Target, a gammaproteobacterial beta-ketoacyl synthase chain length factor (possibly one domain of it): APLAKLALNTAISSLDGRSADYIVWVSKYGDEAKTLNILQDVLNDQTPSPTQFSTSVHNAISGLYSILCQDDTPSTSLSCSWTEGLIEAYALLKSMPEIKRVLVVAYDEPLPNIYAEAINFPAYAMAAVVTL

Starting binder, a nanobody numbered sequentially along its chain: QVQLVESGGGLVQAGDSLRVSCAGSGFTLRYFSLGWFRQAPGKEREFVASITTDGRTNYADSVRGRFTISRDNAESMMYLQMNSLKPEDTAVYYCAAEIFLSDPLTSPEDYNYWGQGTQVTVSS

A model of the two together, with the target as the first chain:
């Protein structure tokens, strides 16, 4: 889906050819079902286990990133705000000495019209590499 | 880290053939749509050829029938076979890549990842 592509391109460009030690993916309204469908299409002849499938629903963007970029960097996906994502990055940097660079990627699009009281906004993605 | 590196450029005479190559690294090529663009001195970068993840191609009218784009996903390579070269084909040739394009797109703004280019010079 276009949101997943935007998030992935934003993440890649923000790293600028370097790696992160951890990636925090943040979205309040991201359509993880659509992202999971893309991931399943990418996985070809593989049949995920029920445990992998359940995890993939919550971490589909990270699975897609890993496959596309050949990058096994550990990651977490949060249903939260950009600011809460930065707090998570800070906690990782302070608590795990091996983590020196954390990429935080936020991405969102408006909910479908059947939730019409939600705020309407253009789809977006943004990212930052966080260090102490 | 997505990297593209072109090679195979050089000086040839009109009527000759030349194959330029693009090596991809830091990403899984099969999931990317790919393109070739070129830029002659004093001109804007122009579309040459593109190829989607499922192999559909598009060509600029000026090269249709003479140039062939291809991809080798297993080797992480893209190629442009250039036959019946003309002096007007003289340019720096750039490879380009983008995540999942449904159509073989032709605008430079459609591609986020670019190589540094290889010079092709066609003398009379």

The target site combined helical residues, including K5, L8, N9, I12, V42, D45, I67 and L68, with loop residues such as G17, Q46 and Q70. The nanobody met it through its N-terminus, CDR1 and CDR3. All structures and binding effects were predicted from modelled interfaces, and none was measured. Each design was compared with the reference, the best design up to that point.

## Design 1: Y31→F/I99→L

In CDR1, Y31 packed against target V42, I67 and L68 and hydrogen-bonded to the V42 backbone. In CDR3, I99 lay against target L8 and L68. Adding Y31→F/I99→L was expected to make binding weaker. No reliable pose emerged, so the loss of the tyrosine hydroxyl and the shifted branching at 99 remained equally plausible causes.

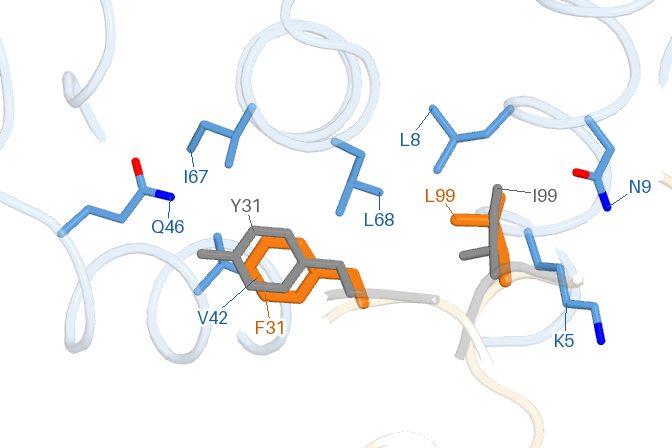
Y31→F/I99→L near target L8, V42, I67 and L68, with old side chains gray, new ones orange and target residues blue. Throughout, dashed lines are the polar contacts of just the one model drawn; only those that persist from model to model count as bonds in the text.

## Design 2: G26→P/Y31→F/I99→V

G26 in CDR1 grazed target C69 and Q70, while Y31 and I99 shared target L68. Swapped into the reference, these edits severely impaired predicted binding. The complex could not be placed with confidence. Proline may have constrained the loop, or valine left a gap.

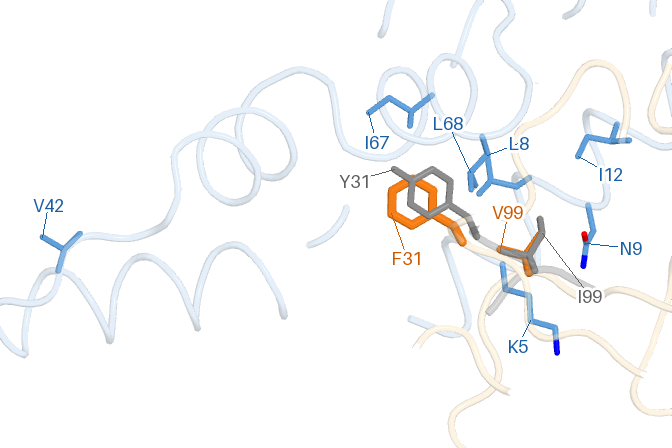
Y31→F and I99→V beside target L8, I12, V42 and L68.

## Design 3: T28→I/Y31→L/E98→A/I99→L

Alongside the edits at 31 and 99, this design replaced T28, hydrogen-bonded to target I67, L68 and Q70, and E98, bonded to target K5 and N9. The probable result was a large impairment. The pose was uncertain, and stripping several polar groups at once could have cost the binder its orientation.

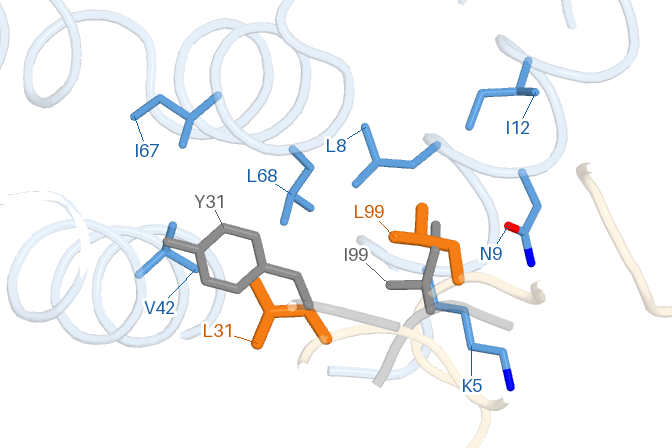
I99→L and Y31→L near target L8, V42, I67 and L68.

## Design 4: G26→H/F27→T

G26 sat at the edge of target C69 and Q70, and F27 bonded to Q70 through its backbone. Adding this pair was predicted to make binding much weaker. No dependable pose resulted. Threonine retains the backbone groups, so an altered CDR1 shape was one possible explanation.

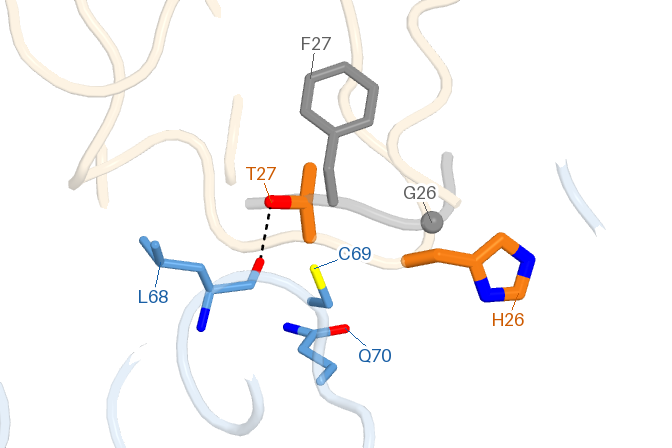
F27→T/G26→H next to target L68, C69 and Q70.

## Design 5: F27→Y/T28→V/Y31→H/L101→G

F27, T28 and Y31 held CDR1 along target V42, I67, L68 and Q70, while L101 in CDR3 brushed target K5. Placed in the reference, the edits impaired modelled binding. With the pose unresolved, no single cause could be identified, and the starting design remained the reference.

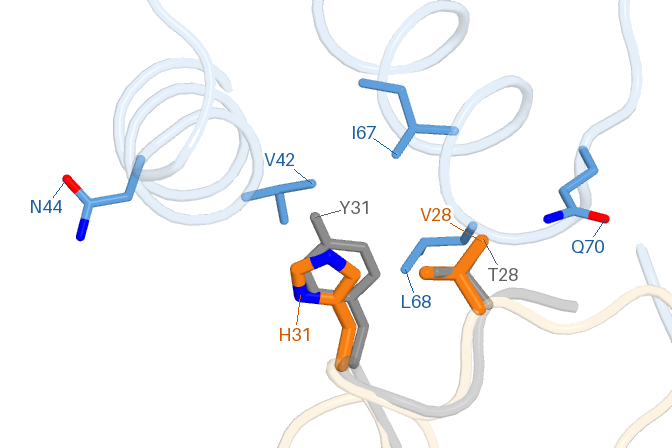
Y31→H and T28→V near target V42, I67, L68 and Q70.

## Design 6: N58→D/L101→D

N58 in CDR2 had no lasting target contact, and L101 only skimmed target K5. The pair was a probable improvement and became the reference. D101 formed a salt bridge with target K5, against which I99 now also packed, while D58 stayed clear. A carboxylate plausibly suited the lysine better than leucine had, although neither edit was tried alone.

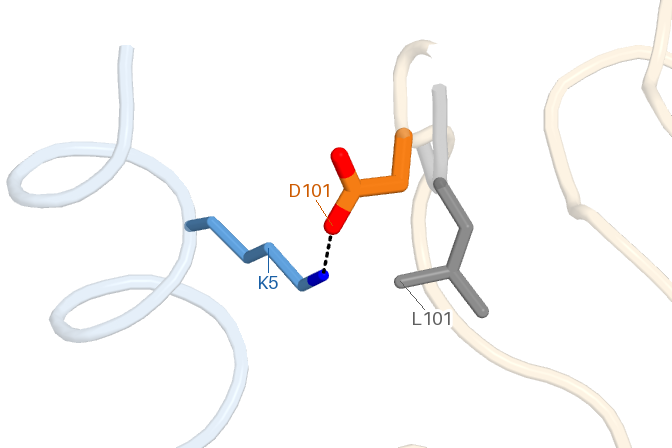
L101→D beside target K5.

## Design 7: I99→F/F100→K

I99 nestled among target K5, L8, N9 and L68, and F100 had marginal contact with K5. Adding these edits was expected to weaken binding greatly. The model found no convincing pose. A ring at 99 may have been too bulky, and lysine at 100 may have repelled target K5.

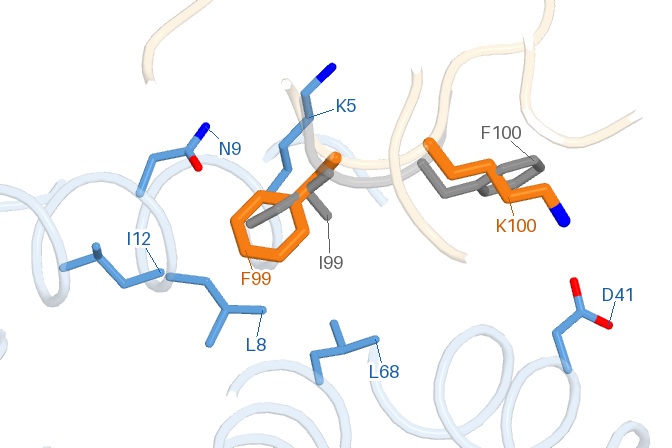
I99→F/F100→K near target K5, L8, N9 and L68.

## Design 8: T28→I/F100→L

T28 hydrogen-bonded to target Q70 and the backbone of I67 and L68, while F100 lay at the fringe of target K5. Swapped into the reference, the pair sharply reduced predicted binding. The placement was unreliable, leaving it unclear whether the missing hydroxyl or the missing ring mattered.

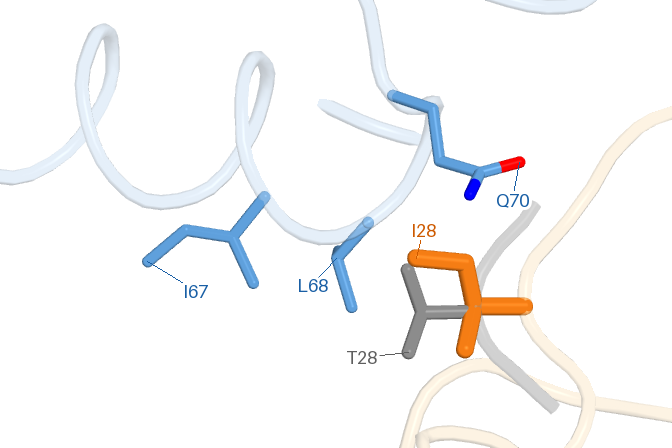
T28→I beside target I67, L68 and Q70.

## Design 9: T28→I/T52→S/D54→K/Y113→L

T28 again had its bonds to target I67, L68 and Q70. T52 and D54 in CDR2 lacked steady contacts, and Y113 in CDR3 bonded to target N9 and packed on N9 and I12. The set was a probable improvement, and all four edits were carried forward.

I28 kept the backbone bond to target L68 and packed against Q46, I67, L68 and Q70. S52, K54 and L113 made no stable contact. Binder Y31 traded packing on target I67 for a bond to D45, while binder Q1 and V2 reached target R18 and C69. Nonpolar packing may have compensated for the lost hydrogen bonds, but T28→I had also appeared in two much poorer designs and could not take the credit alone.

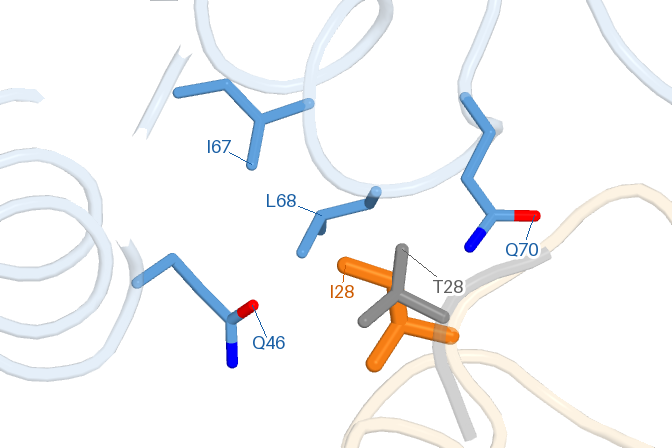
T28→I among target Q46, I67, L68 and Q70.

## Design 10: G26→N/T106→P/S107→R

G26 lightly touched target C69 and Q70, whereas T106 and S107 in CDR3 had no regular partners. Adding these edits was predicted to make binding tighter, and this design became the reference.

The new residues made no additional contacts, but their neighbours shifted. I99 gained packing and a backbone bond with target N9, and N112 met target I12. E98 lost its bond to target N9, while I99 lost its packing and D101 its salt bridge with target K5. The benefit was probably indirect, perhaps through proline reshaping CDR3.

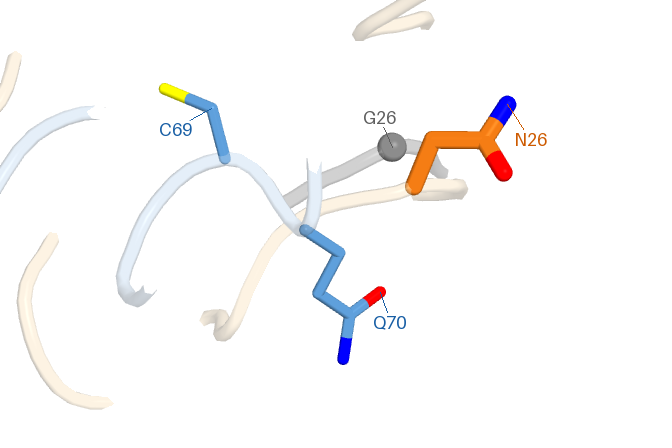
G26→N near target C69 and Q70.

## Design 11: I28→F/I99→M

I28 rested on target Q46, I67, L68 and Q70, and I99 on target L8, N9 and I12. Introduced into the reference, the pair badly impaired computed binding. F28 kept the same partners. M99 retained L8 and the backbone bond to N9, but exchanged packing on N9 and I12 for L68. Binder F27 lost its bond to target Q70 and N112 left target I12, though other contacts formed. The larger side chains may have fitted less closely.

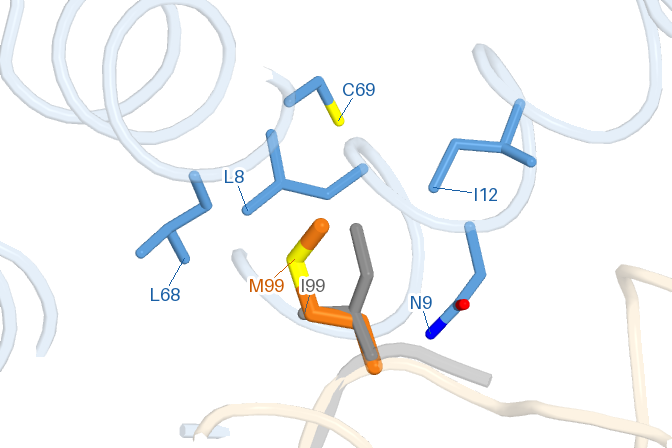
I99→M among target L8, N9, I12 and L68.

## Design 12: Y31→H/E98→T

Y31 packed on target V42, Q46 and L68 and bonded to D45 and Q46, while E98 paired with target K5. A large impairment was the probable outcome. No trustworthy pose was obtained. Threonine could not form the salt bridge, and histidine may have been too short to replace tyrosine.

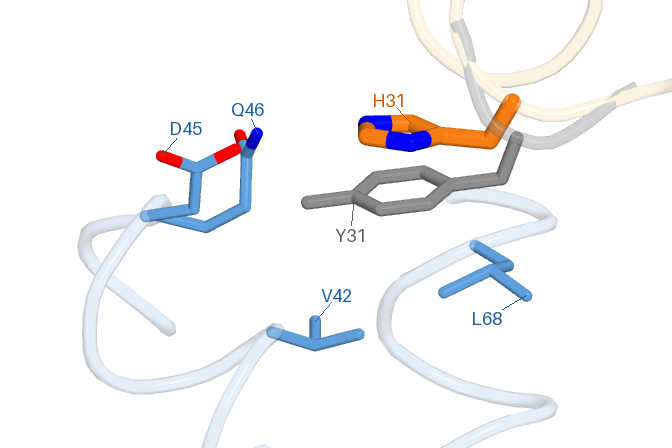
Y31→H, laid onto the reference pose, near target V42, D45, Q46 and L68.

## Design 13: N26→Q/I99→V/S102→I

N26 bordered target C69 and Q70, S102 in CDR3 bordered target K5, and I99 packed on target L8, N9 and I12. Adding the three edits was expected to make binding far weaker. The pose was ambiguous. Like every earlier replacement of I99, valine came with a predicted loss, hinting at a need for isoleucine's particular shape.

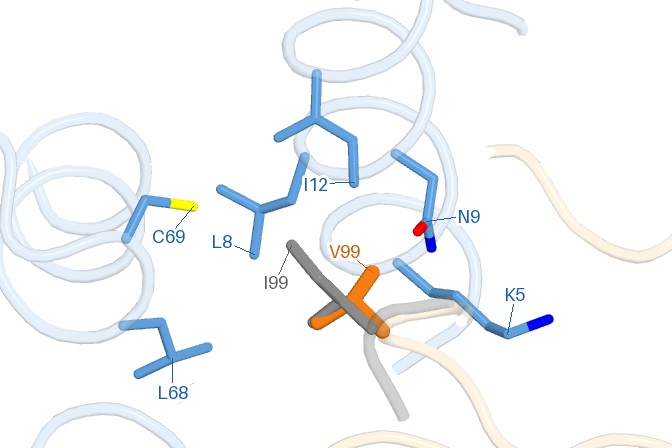
I99→V, overlaid on the reference pose, near target L8, N9 and I12.

## Design 14: R30→L/F32→S/F100→L/L113→Y

In CDR1, R30 formed a salt bridge with target D45, and F32 grazed target I12 and L68. F100 by now packed on target K5, L8, I38 and L68, while L113 scarcely reached target I12. Swapped into the reference, the edits strongly impaired predicted binding.

L30 lost the salt bridge, S32 had no steady partner, and L100 touched target A4, K5 and L68 but gave up L8 and I38. Y113 recovered its contacts with target N9 and I12, and D101 its salt bridge with K5. Those gains apparently could not offset the lost charge pair and aromatic packing.

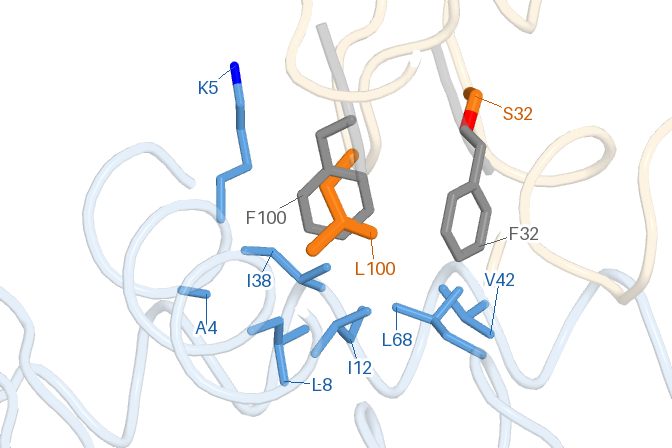
F100→L and F32→S near target K5, L8, I12, I38 and L68.

## Design 15: Y31→L/F100→H/L113→G

Y31 and F100 both contacted target L68, extending to V42 and I38 respectively, and L113 lay at the margin of target I12. This combination was a probable large impairment. It gave no credible pose, possibly because leucine and histidine covered the nonpolar patch less well than the original rings.

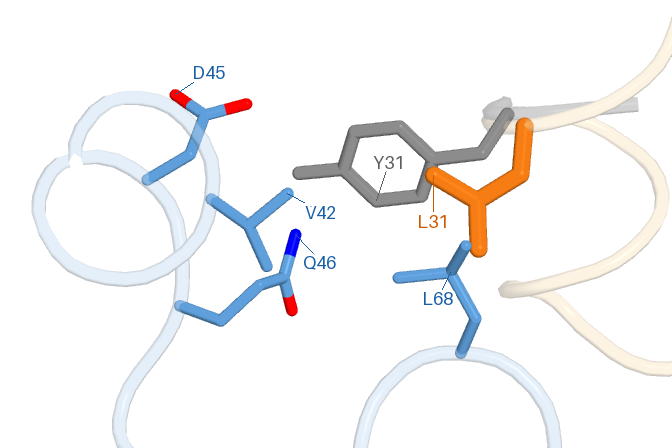
Y31→L, placed on the reference pose, near target V42, D45, Q46 and L68.

## Design 16: N26→D/D101→N

N26 just reached target C69 and Q70, and D101 bonded to target K5 through its backbone. Adding the pair was predicted to weaken binding greatly, and the reference stood. The pose was undetermined, and the earlier contacts did not explain so large an effect, though removing a negative charge near K5 may have contributed.

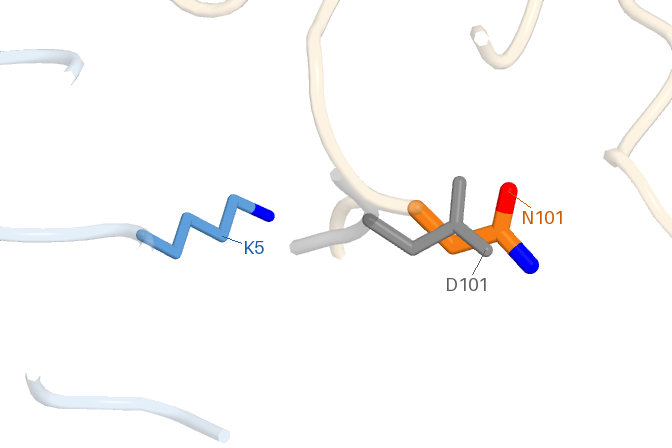
D101→N beside target K5.

## The final design and the target's preferences

Design 10 was the best overall, with a confidently modelled interface and far better predicted binding than the start. It carried G26→N/T28→I/T52→S/D54→K/N58→D/L101→D/T106→P/S107→R/Y113→L.

Final sequence: QVQLVESGGGLVQAGDSLRVSCAGSNFILRYFSLGWFRQAPGKEREFVASISTKGRTDYADSVRGRFTISRDNAESMMYLQMNSLKPEDTAVYYCAAEIFDSDPLPRPEDYNLWGQGTQVTVSS

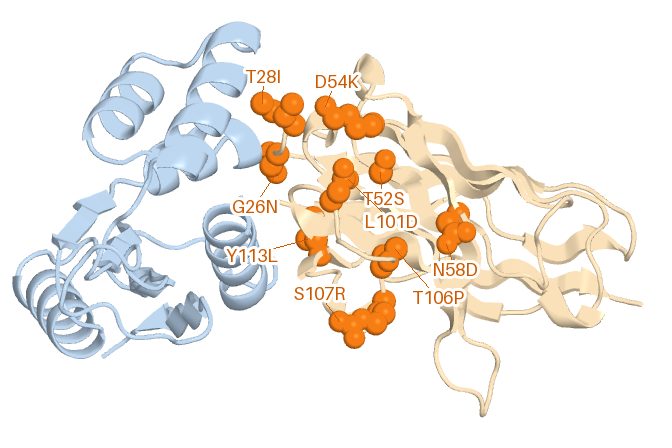
The final complex, with the target pale blue, the binder pale orange and side chains that differ from the start as orange spheres.

The predictions favored nonpolar cover for target L8, I12, I38, V42, I67 and L68, with complementary charges alongside. In CDR1, this meant isoleucine at 28 against target I67 and L68, arginine at 30 opposite target D45, and tyrosine at 31 for both packing and hydrogen bonding. In CDR3, it meant isoleucine at 99 on target L8, N9 and I12, phenylalanine at 100 reaching target I38 and L68, and acidic side chains at 98 and 101 near target K5. Backbone bonds from binder 27, 28, 99 and 101 supported this arrangement, and tyrosine at 113 proved dispensable.

The predictions argued against replacing binder Y31, I99 or F100, even conservatively, and against removing the charges facing target K5 and D45. Since every design combined edits, these preferences remained inferences from patterns across designs.